# Nanobody substitutions against uracil-DNA glycosylase

The nanobody covers a patch of a Pseudomonadota uracil-DNA glycosylase where the enzyme's C-terminal tail runs beside helices and loops, mixing nonpolar side chains with acidic and polar ones.

Target sequence: MTALQKSGQLPPSWQTVIGDELHQPYMEALRAFLQQEKAAGKIIYPPGPLIFNAFNHTPFDQVRVVIIGQDPYHGQDNKGQPQAHGLSFSVPQGMDLPPSLLNIFKEISADLNIKMSRNGDLTPWADQGVLLLNATLTVEQAKAGAHQNKGWEQFTDAAIAALNKHREGLVFVLWGSYAQKKGDVIDAKRHLVLKSVHPSPLSAHRGFFGNHQFSSINQYLIEHGQAPIDWQL

Starting nanobody: QLQLVESGGGLVQPGGSLRLSCEASGFIVSQRIMYWYRQAPGKQRELVAFILYGGETHYADSVKGRFTISRDNAKNTVYLQMNSLRPEDTAIYYCAKRSYGRGSIDFYWGKGTPVTVSS

The predicted pose of the binder on its target:
């Protein structure tokens, strides 16, 4: 079995805590929905091997920070490469930064007094324990939100619940009302919960810029005996 | 080509001082979080100190007040000033930064510079 085939599956550390969800009727219905969409000739992003990419790069025991997105990017570059590769807000190296990611990088640069790379591939954050989790793990090409309410939200709720219940001292980053509602169950006595408006250009000037959350994450991690996240790419 | 080259280790008597240097190439030290780790014989590597982007420094409890991490951005070099050395400071000292390559490597390590503290 190749590494690409394994990355299309939920990794062992996550199977231990949420693997039973894969066998529930709502997940069977979701798989049937996805099979019907493929049979109808629809293009689904991210590619199948990358659907669980966030879980594969950030094993359950290695999670330190959770950043919640909504659904994958539904577009591609001019060479047909999908923007979505299974990490929230992230695009493969070489692509233009989407507007929300550009604003995230502007805040990092101001907060940490560094010049951010123009690389939009956030895999280095994920490898350091930042779970970049979309609430919905698939999308139809060019149709934002097309896979909402098909079962992914219950699956990703289970992932957040497992982290909340079985881990301590995590940082949950909740940008915008959608992420904040999804994070309502998080025990703020056991975890750090950071809230702000969404980094979208539609909202970022209402409090995303100047929120200092990247330095705040590192302060919390250091105070709890952990290495900081190196946010530079 | 990324490289970390440590120097300045040696034999020193208890109470003495050494200054370790780590010259970096292939990246800018002030744009990264830079670390010193050490490994005593038969033990795991342990954190000694690190320096954040803006120059804020942090230390393991065992070295606070005796060791100082610093950097010289013009020379792209990180230092560890070690004062009041004790026999338990005997170790190989490694400069490090986070690594973001294939295979989930958490740190890129230098080759190390040995420090021996004994009478």
């Amino acid at each position: 079995m190749t590494a690409l085939q394994k990355s299309g599956q939920l990794p062992p550390s996550w199977q231990t805590v949420i693997g039973d969800e894969l066998h529930q009727p709502y997940m069977e219905a979701l798989r049937a929905f996805l099979q019907q969409e493929k049979a109808a000739g629809k293009i689904i992003y991210p590619p199948g091997p990358l659907i669980f990419n966030a879980f594969n790069h950030t094993p359950f025991d290695q999670v330190r920070v959770v950043i919640i997105g909504q659904d994958p990017y539904h577009g591609q570059d001019n060479k047909g490469q999908p923007q979505a590769h299974g990490l929230s807000f992230s695009v493969p190296q070489g692509m233009d930064l989407p507007p929300s990611l550009l604003n995230i990088f502007k805040e990092i640069s101001a907060d940490l007094n560094i010049k951010m790379s123009r690389n939009g591939d956030l895999t280095p954050w994920a490898d350091q324990g930042v779970l970049l989790l979309n609430a919905t793990l698939t999308v139809e090409q060019a149709k934002a939100g097309a896979h909402q309410n098909k079962g992914w939200e219950q699956f990703t709720d289970a992932a957040i619940a497992a982290l909340n219940k079985h881990r301590e001292g995590l940082v949950f980053v909740l940008w915008g009302s959608y992420a904040q509602k999804k994070g309502d169950v998080i025990d703020a006595k056991r975890h750090l919960v950071l809230k702000s408006v969404h980094p979208s250009p539609l909202s970022a000037h209402r409090g995303f810029f100047g929120n200092h959350q990247f330095s705040s994450i590192n302060q919390y991690l250091i105070e709890h005996g952990q290495a900081p996240i190196d946010w530079q790419l | 080509q990324l490289q970390l080259v440590e120097s300045g280790g040696g034999l020193v008597q208890p109470g003495g001082s050494l200054r370790l240097s780590c010259e970096a190439s292939g990246f800018i030290v002030s744009q990264r979080i830079m670390y010193w780790y050490r490994q005593a014989p038969g033990k795991q590597r342990e954190l000694v100190a690190f320096i954040l982007y803006g120059g804020e420094t942090h230390y393991a409890d065992s070295v606070k007040g005796r060791f100082t991490i610093s950097r010289d951005n013009a020379k792209n070099t990180v230092y560890l000033q070690m004062n009041s050395l004790r026999p338990e400071d005997t170790a190989i000292y490694y400069c490090a930064k986070r690594s973001y390559g294939r295979g989930s490597i958490d740190f890129y390590w230098g080759k190390g510079t040995p420090v021996t503290v004994s009478s």

Every structure and change in binding here is computed, not measured. Numbering is sequential along each chain and follows no antibody scheme.

At the start, CDR1 and CDR2 meet the target's tail, from Pro228 to Leu233, along with its Ile114 and Ile222. CDR3 reaches the target helix carrying Pro124 and Gln128. Each variant is built on, and compared with, the best design so far, called the parent.

## R98N

The substitution modeled here is R98N, and it appears to enhance binding. In CDR3, Arg98 hydrogen-bonds to target Gln128 but sits near the positive target Arg64. Asn98 gives up that bond while still resting against target Gln128 and Asp230, so relief of charge repulsion probably explains the gain. This variant becomes the parent.

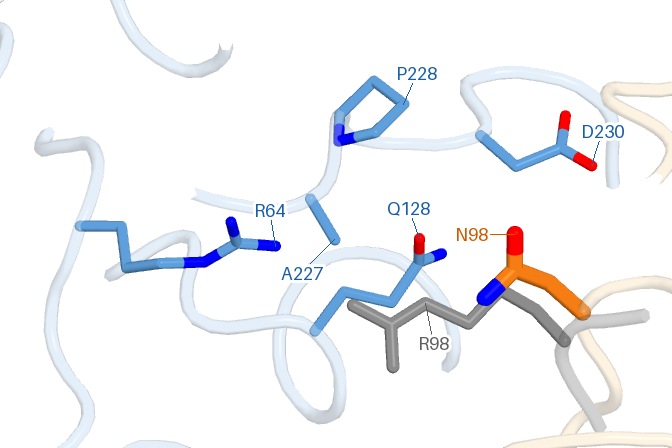
R98N, with the old side chain gray, the new one orange, and target residues including Arg64, Gln128 and Asp230 blue. In every panel, a dashed line is a polar contact in that particular model; the text follows the consensus of the predictions, so the two can differ.

## S30W and G101L

The binder with S30W and G101L is predicted to underperform the parent. Before and after, CDR1 position 30 only grazes target Ile114, and CDR3 position 101 only grazes target Asp127. The added bulk finds no new packing, but the contacts do not explain the decline. Neither substitution is kept.

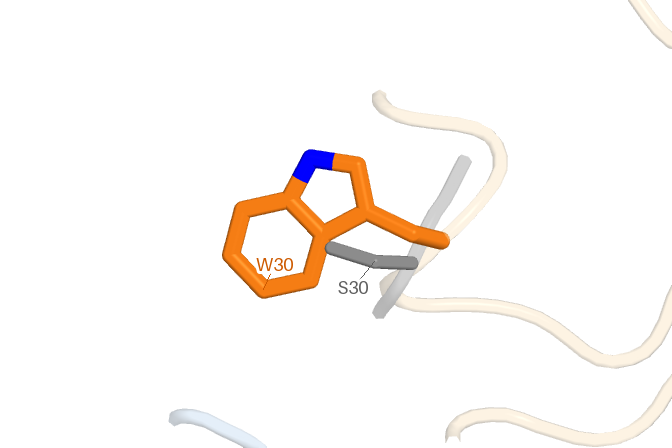
S30W, with no target residue near enough to draw.

## S30L and Y53V

Here S30L with Y53V sharply lowers predicted binding, and the parent stays. The variant cannot be placed reliably on the target. Ser30 is peripheral, whereas Tyr53 in CDR2 lies against target Leu112, Ile114 and Asp230 and hydrogen-bonds to Asp230 and the Trp231 backbone. Valine lacks the ring and hydroxyl, a plausible cause, though S30L may contribute.

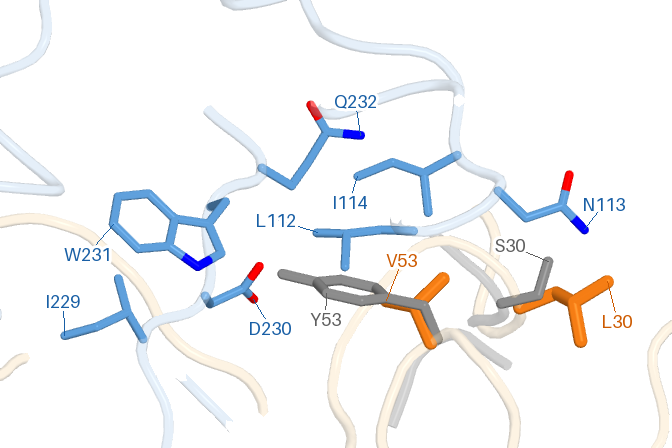
Y53V and S30L laid onto the parent's pose, with target Leu112, Ile114, Asp230 and Trp231.

## I33M and Y100Q

The I33M and Y100Q variant's computed binding falls far below the parent's, and it is dropped. No dependable binding arrangement emerges. In the parent, CDR1's Ile33 fits against target Pro228 and Asp230, bonding to the latter through its backbone, while Tyr100 leans on target Pro124. More flexible side chains may loosen either fit.

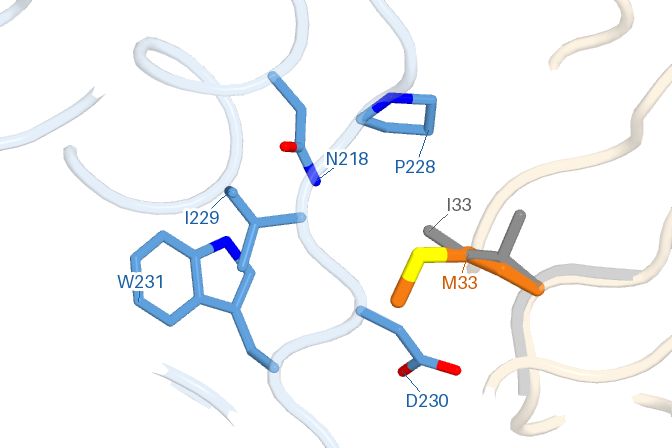
I33M laid onto the parent's pose, near target Asn218, Pro228 and Asp230.

## Q31E and N98Q

Introduced together, Q31E and N98Q have no clear effect on predicted binding. Glu31 still touches target Ile114 but loses the hydrogen bond to the target's Lys115 backbone. Gln98 keeps target Gln128 and leaves Asp230. Meanwhile, binder Ile105 gains a backbone bond with target Asp127 and contact with Gln128, perhaps offsetting the losses. The parent is retained.

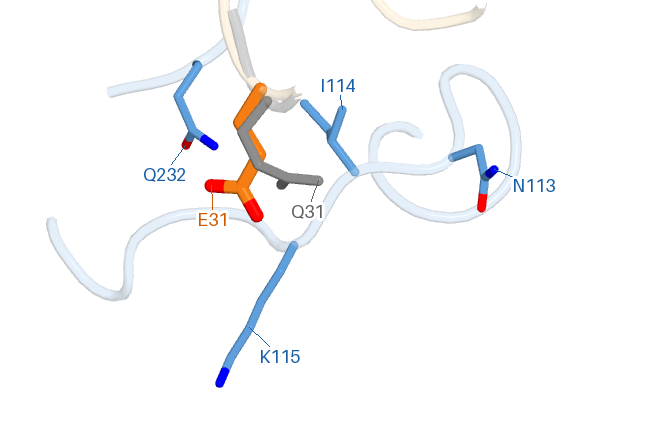
Q31E beside target Ile114, Lys115 and Gln232.

## S104P and I105G

This variant models S104P with I105G, and the pair appears to enhance binding. Neither original CDR3 residue holds a steady contact. Now Pro104 rests on target His57 and Pro59, and the backbones of Gly105 and Arg102 hydrogen-bond to target Asp127. Rigid proline beside flexible glycine may shape the loop to fit. Binder Arg32 loses its bonds to the tail's backbone and Tyr100 its packing against target Pro124, yet both substitutions carry forward.

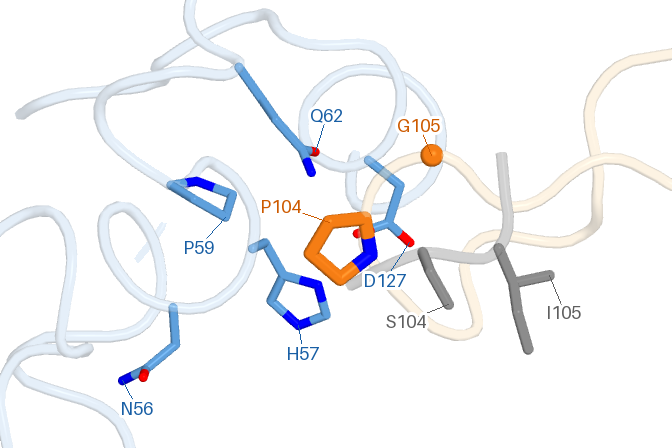
S104P and I105G, with the old binder laid onto the new pose, near target His57, Pro59 and Asp127.

## R32K and G103S

The binder with R32K and G103S is expected to trail the parent by a wide margin and is discarded. The parent's Arg32, in CDR1, forms a salt bridge with target Asp230. Lys32 bonds to target Gln232 instead, suggesting that positive charge alone does not secure the bridge. Ser103 also loses the backbone bond that Gly103 makes to target Asp127.

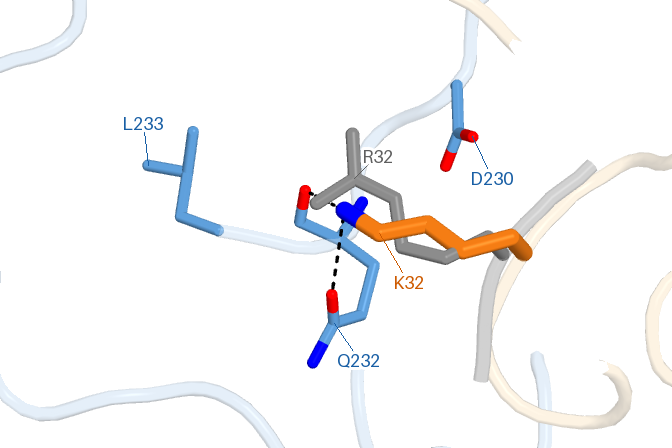
R32K beside target Asp230, Gln232 and Leu233.

## S99A and Y100R

Here S99A with Y100R raises predicted binding. Ala99, like the serine, only brushes target Pro124. Tyr100 does the same, while Arg100 also skims target Gln93, Asn119 and Leu233. Such faint CDR3 contacts neither explain the gain nor show which substitution supplies it. Both join the parent.

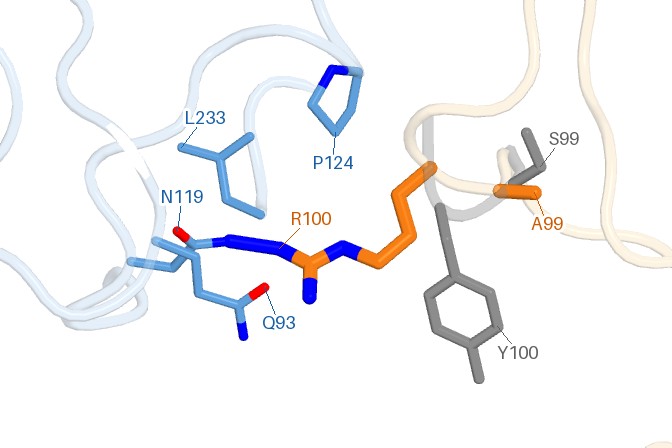
Y100R and S99A with target Gln93, Asn119, Pro124 and Leu233.

## S30V and R32S

With S30V and R32S, modeled binding is far weaker than the parent's, so neither is kept. Neither new residue stays in contact with the target. The salt bridge to target Asp230 disappears, as do Ile33's backbone bond to that aspartate and Pro104's contact with target His57. Arg32 may therefore help steady its neighbors, though its effect is not isolated.

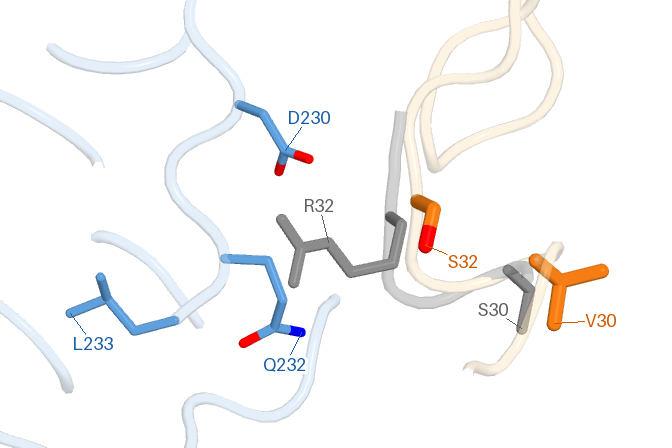
R32S and S30V with target Asp230, Gln232 and Leu233.

## I33N and G101L

In this binder, I33N and G101L severely impair predicted binding and are rejected. The complex has no trustworthy placement. Polar asparagine is probably a poor replacement for isoleucine against target Pro228. Leucine could also crowd CDR3 where Gly101 passes target His57, Thr123 and Asp127.

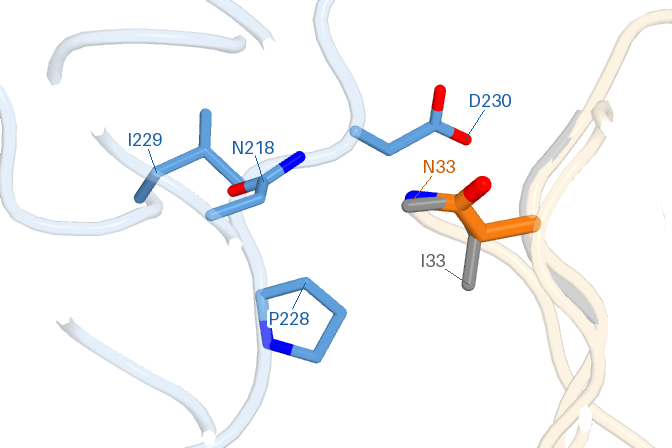
I33N laid onto the parent's pose, near target Pro228, Ile229 and Asp230.

## R32G and R102S

Modeled next are R32G and R102S, which appear to impair binding greatly. Gly32 has no side chain to pair with target Asp230 or lie against Gln232. CDR3 contacts also shift: Ser102 gains a backbone bond to target Asp127 as Gly103 loses its own, Asn98 leaves target Gln128, and Pro104 trades target His57 for Gln62 and Asp127. The parent stands.

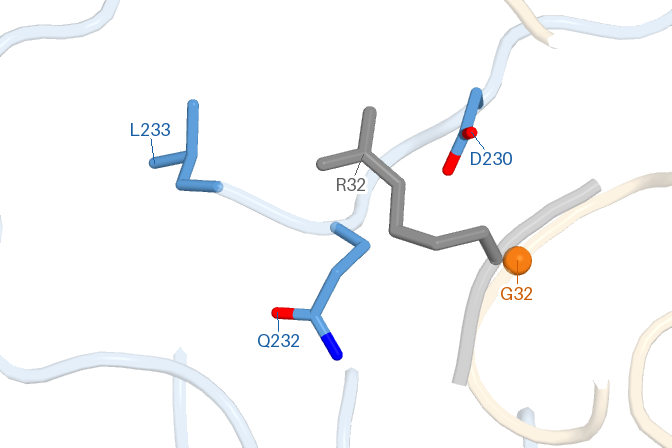
R32G beside target Asp230, Gln232 and Leu233.

## Y53Q

The binder with Y53Q is predicted to underperform the parent and is set aside. Gln53 still touches target Ile114 and hydrogen-bonds to Asp230, but loses the packing against target Leu112 and Asp230 and the bond to the Trp231 backbone. Although binder Gln31 gains a bond to target Gln232, tyrosine's broad ring and longer reach seem to suit this site better.

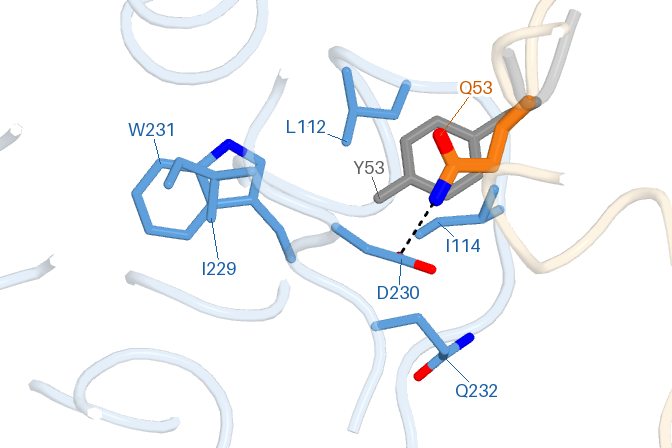
Y53Q among target Leu112, Ile114, Asp230 and Trp231.

## Q31L and G105R

Here Q31L with G105R steeply lowers computed binding, and neither is adopted. Leu31 keeps target Ile114, but its side chain cannot bond to the target's Lys115 backbone. Positions 103 and 105 lose their backbone bonds to target Asp127, and Pro104 leaves target His57 and Pro59. That loop shape may depend on glycine. New contact between binder Tyr35 and target Pro228 does not compensate.

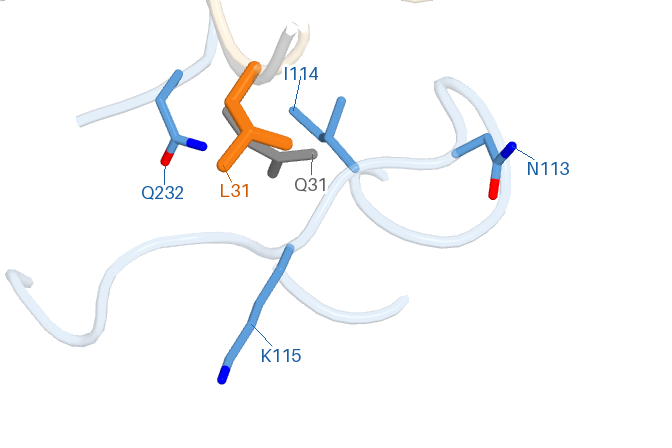
Q31L beside target Ile114, Lys115 and Gln232.

## R32E and G103K

The R32E and G103K variant's predicted binding lags far behind the parent's, and it is dropped. Glu32 puts negative charge beside target Asp230, probably turning attraction into repulsion. Ile33's bond and Tyr53's packing with that aspartate also vanish. Lys103 loses target Asp127 and Asn98 leaves target Gln128, although Arg100 settles against target Gln232 and Leu233.

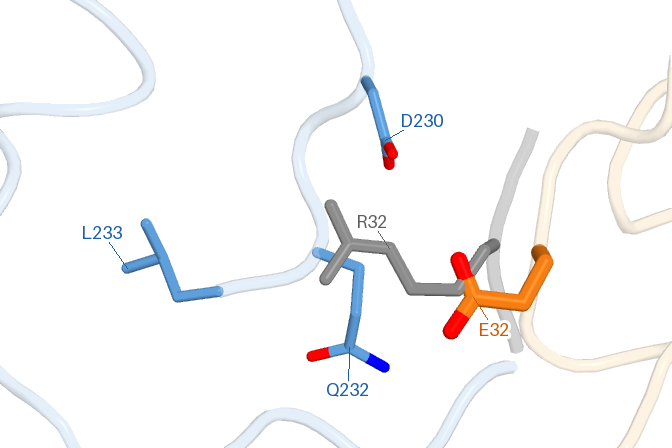
R32E beside target Asp230, Gln232 and Leu233.

## I28T

On its own, I28T has essentially no effect on modeled binding. Neither isoleucine nor threonine makes lasting target contact from this CDR1 position, which likely explains the tolerance. The parent keeps Ile28.

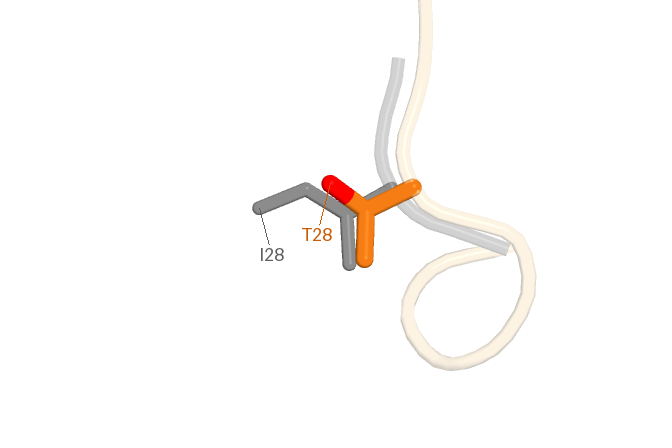
I28T, with no target residue near enough to draw.

## Y53F and R100M

This variant models Y53F with R100M, and the pair appears to impair binding. Lacking the hydroxyl, Phe53 loses the bonds to target Asp230 and Trp231, and its ring trades target Leu112 for Gln232. Binder Gln31 also releases target Ile114 and Lys115. These losses seem to outweigh gains such as Met100's packing against target Pro124 and Asp230. The parent is unchanged.

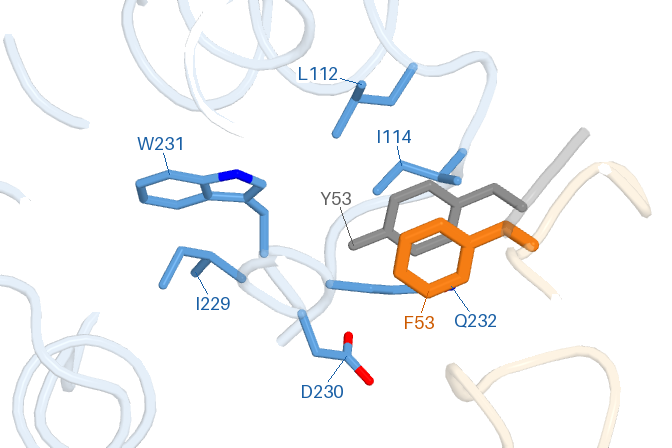
Y53F among target Leu112, Ile114, Asp230, Trp231 and Gln232.

## L52I

The binder with L52I is expected to bind less well than the parent. Leu52 in CDR2 sits against target Pro228, which Ile52 scarcely reaches. Branching closer to the backbone probably fits the proline less snugly. Leucine stays.

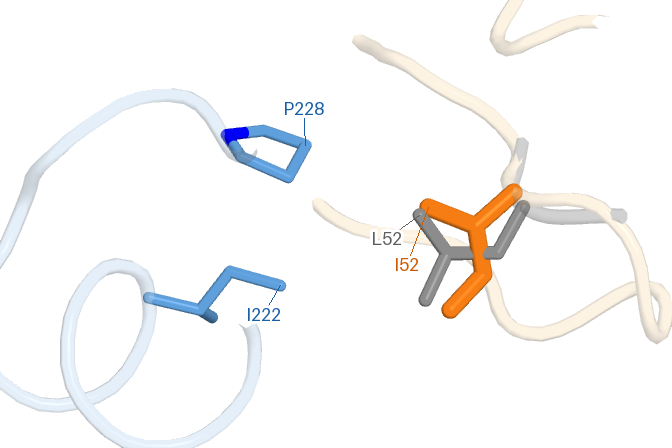
L52I beside target Ile222 and Pro228.

## The resulting design

The best design carries R98N, S99A, Y100R, S104P and I105G. It is predicted to bind far better than the start, with a confidently modeled interface.

Final sequence: QLQLVESGGGLVQPGGSLRLSCEASGFIVSQRIMYWYRQAPGKQRELVAFILYGGETHYADSVKGRFTISRDNAKNTVYLQMNSLRPEDTAIYYCAKNARGRGPGDFYWGKGTPVTVSS

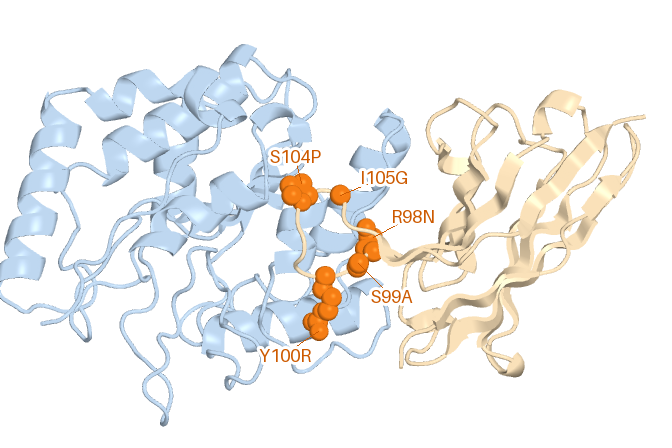
The final complex, with the target pale blue, the binder pale orange and side chains that differ from the start as orange spheres.

## What the predictions favor

The predictions favor surrounding target Asp230 with a salt bridge from Arg32, a backbone bond from Ile33, and the ring and hydroxyl of Tyr53. Target Pro228 takes nonpolar packing from Ile33, Phe50 and Leu52, while Phe50 and His58, both untested, cover target Ile222. The amide of Gln31 suits the target's Lys115 backbone.

In CDR3, they favor a neutral residue at position 98, near target Arg64, and a Gly103–Pro104–Gly105 stretch that offers backbone bonds to target Asp127 and a ring to target His57 and Pro59. Ala99 and Arg100 are favored as a pair, for unclear reasons.

They argue against replacing Tyr53 or changing the branching of Leu52. Replacing Arg32, Ile33 or the glycines at 101, 103 and 105 also looks risky, though that evidence comes only from paired substitutions.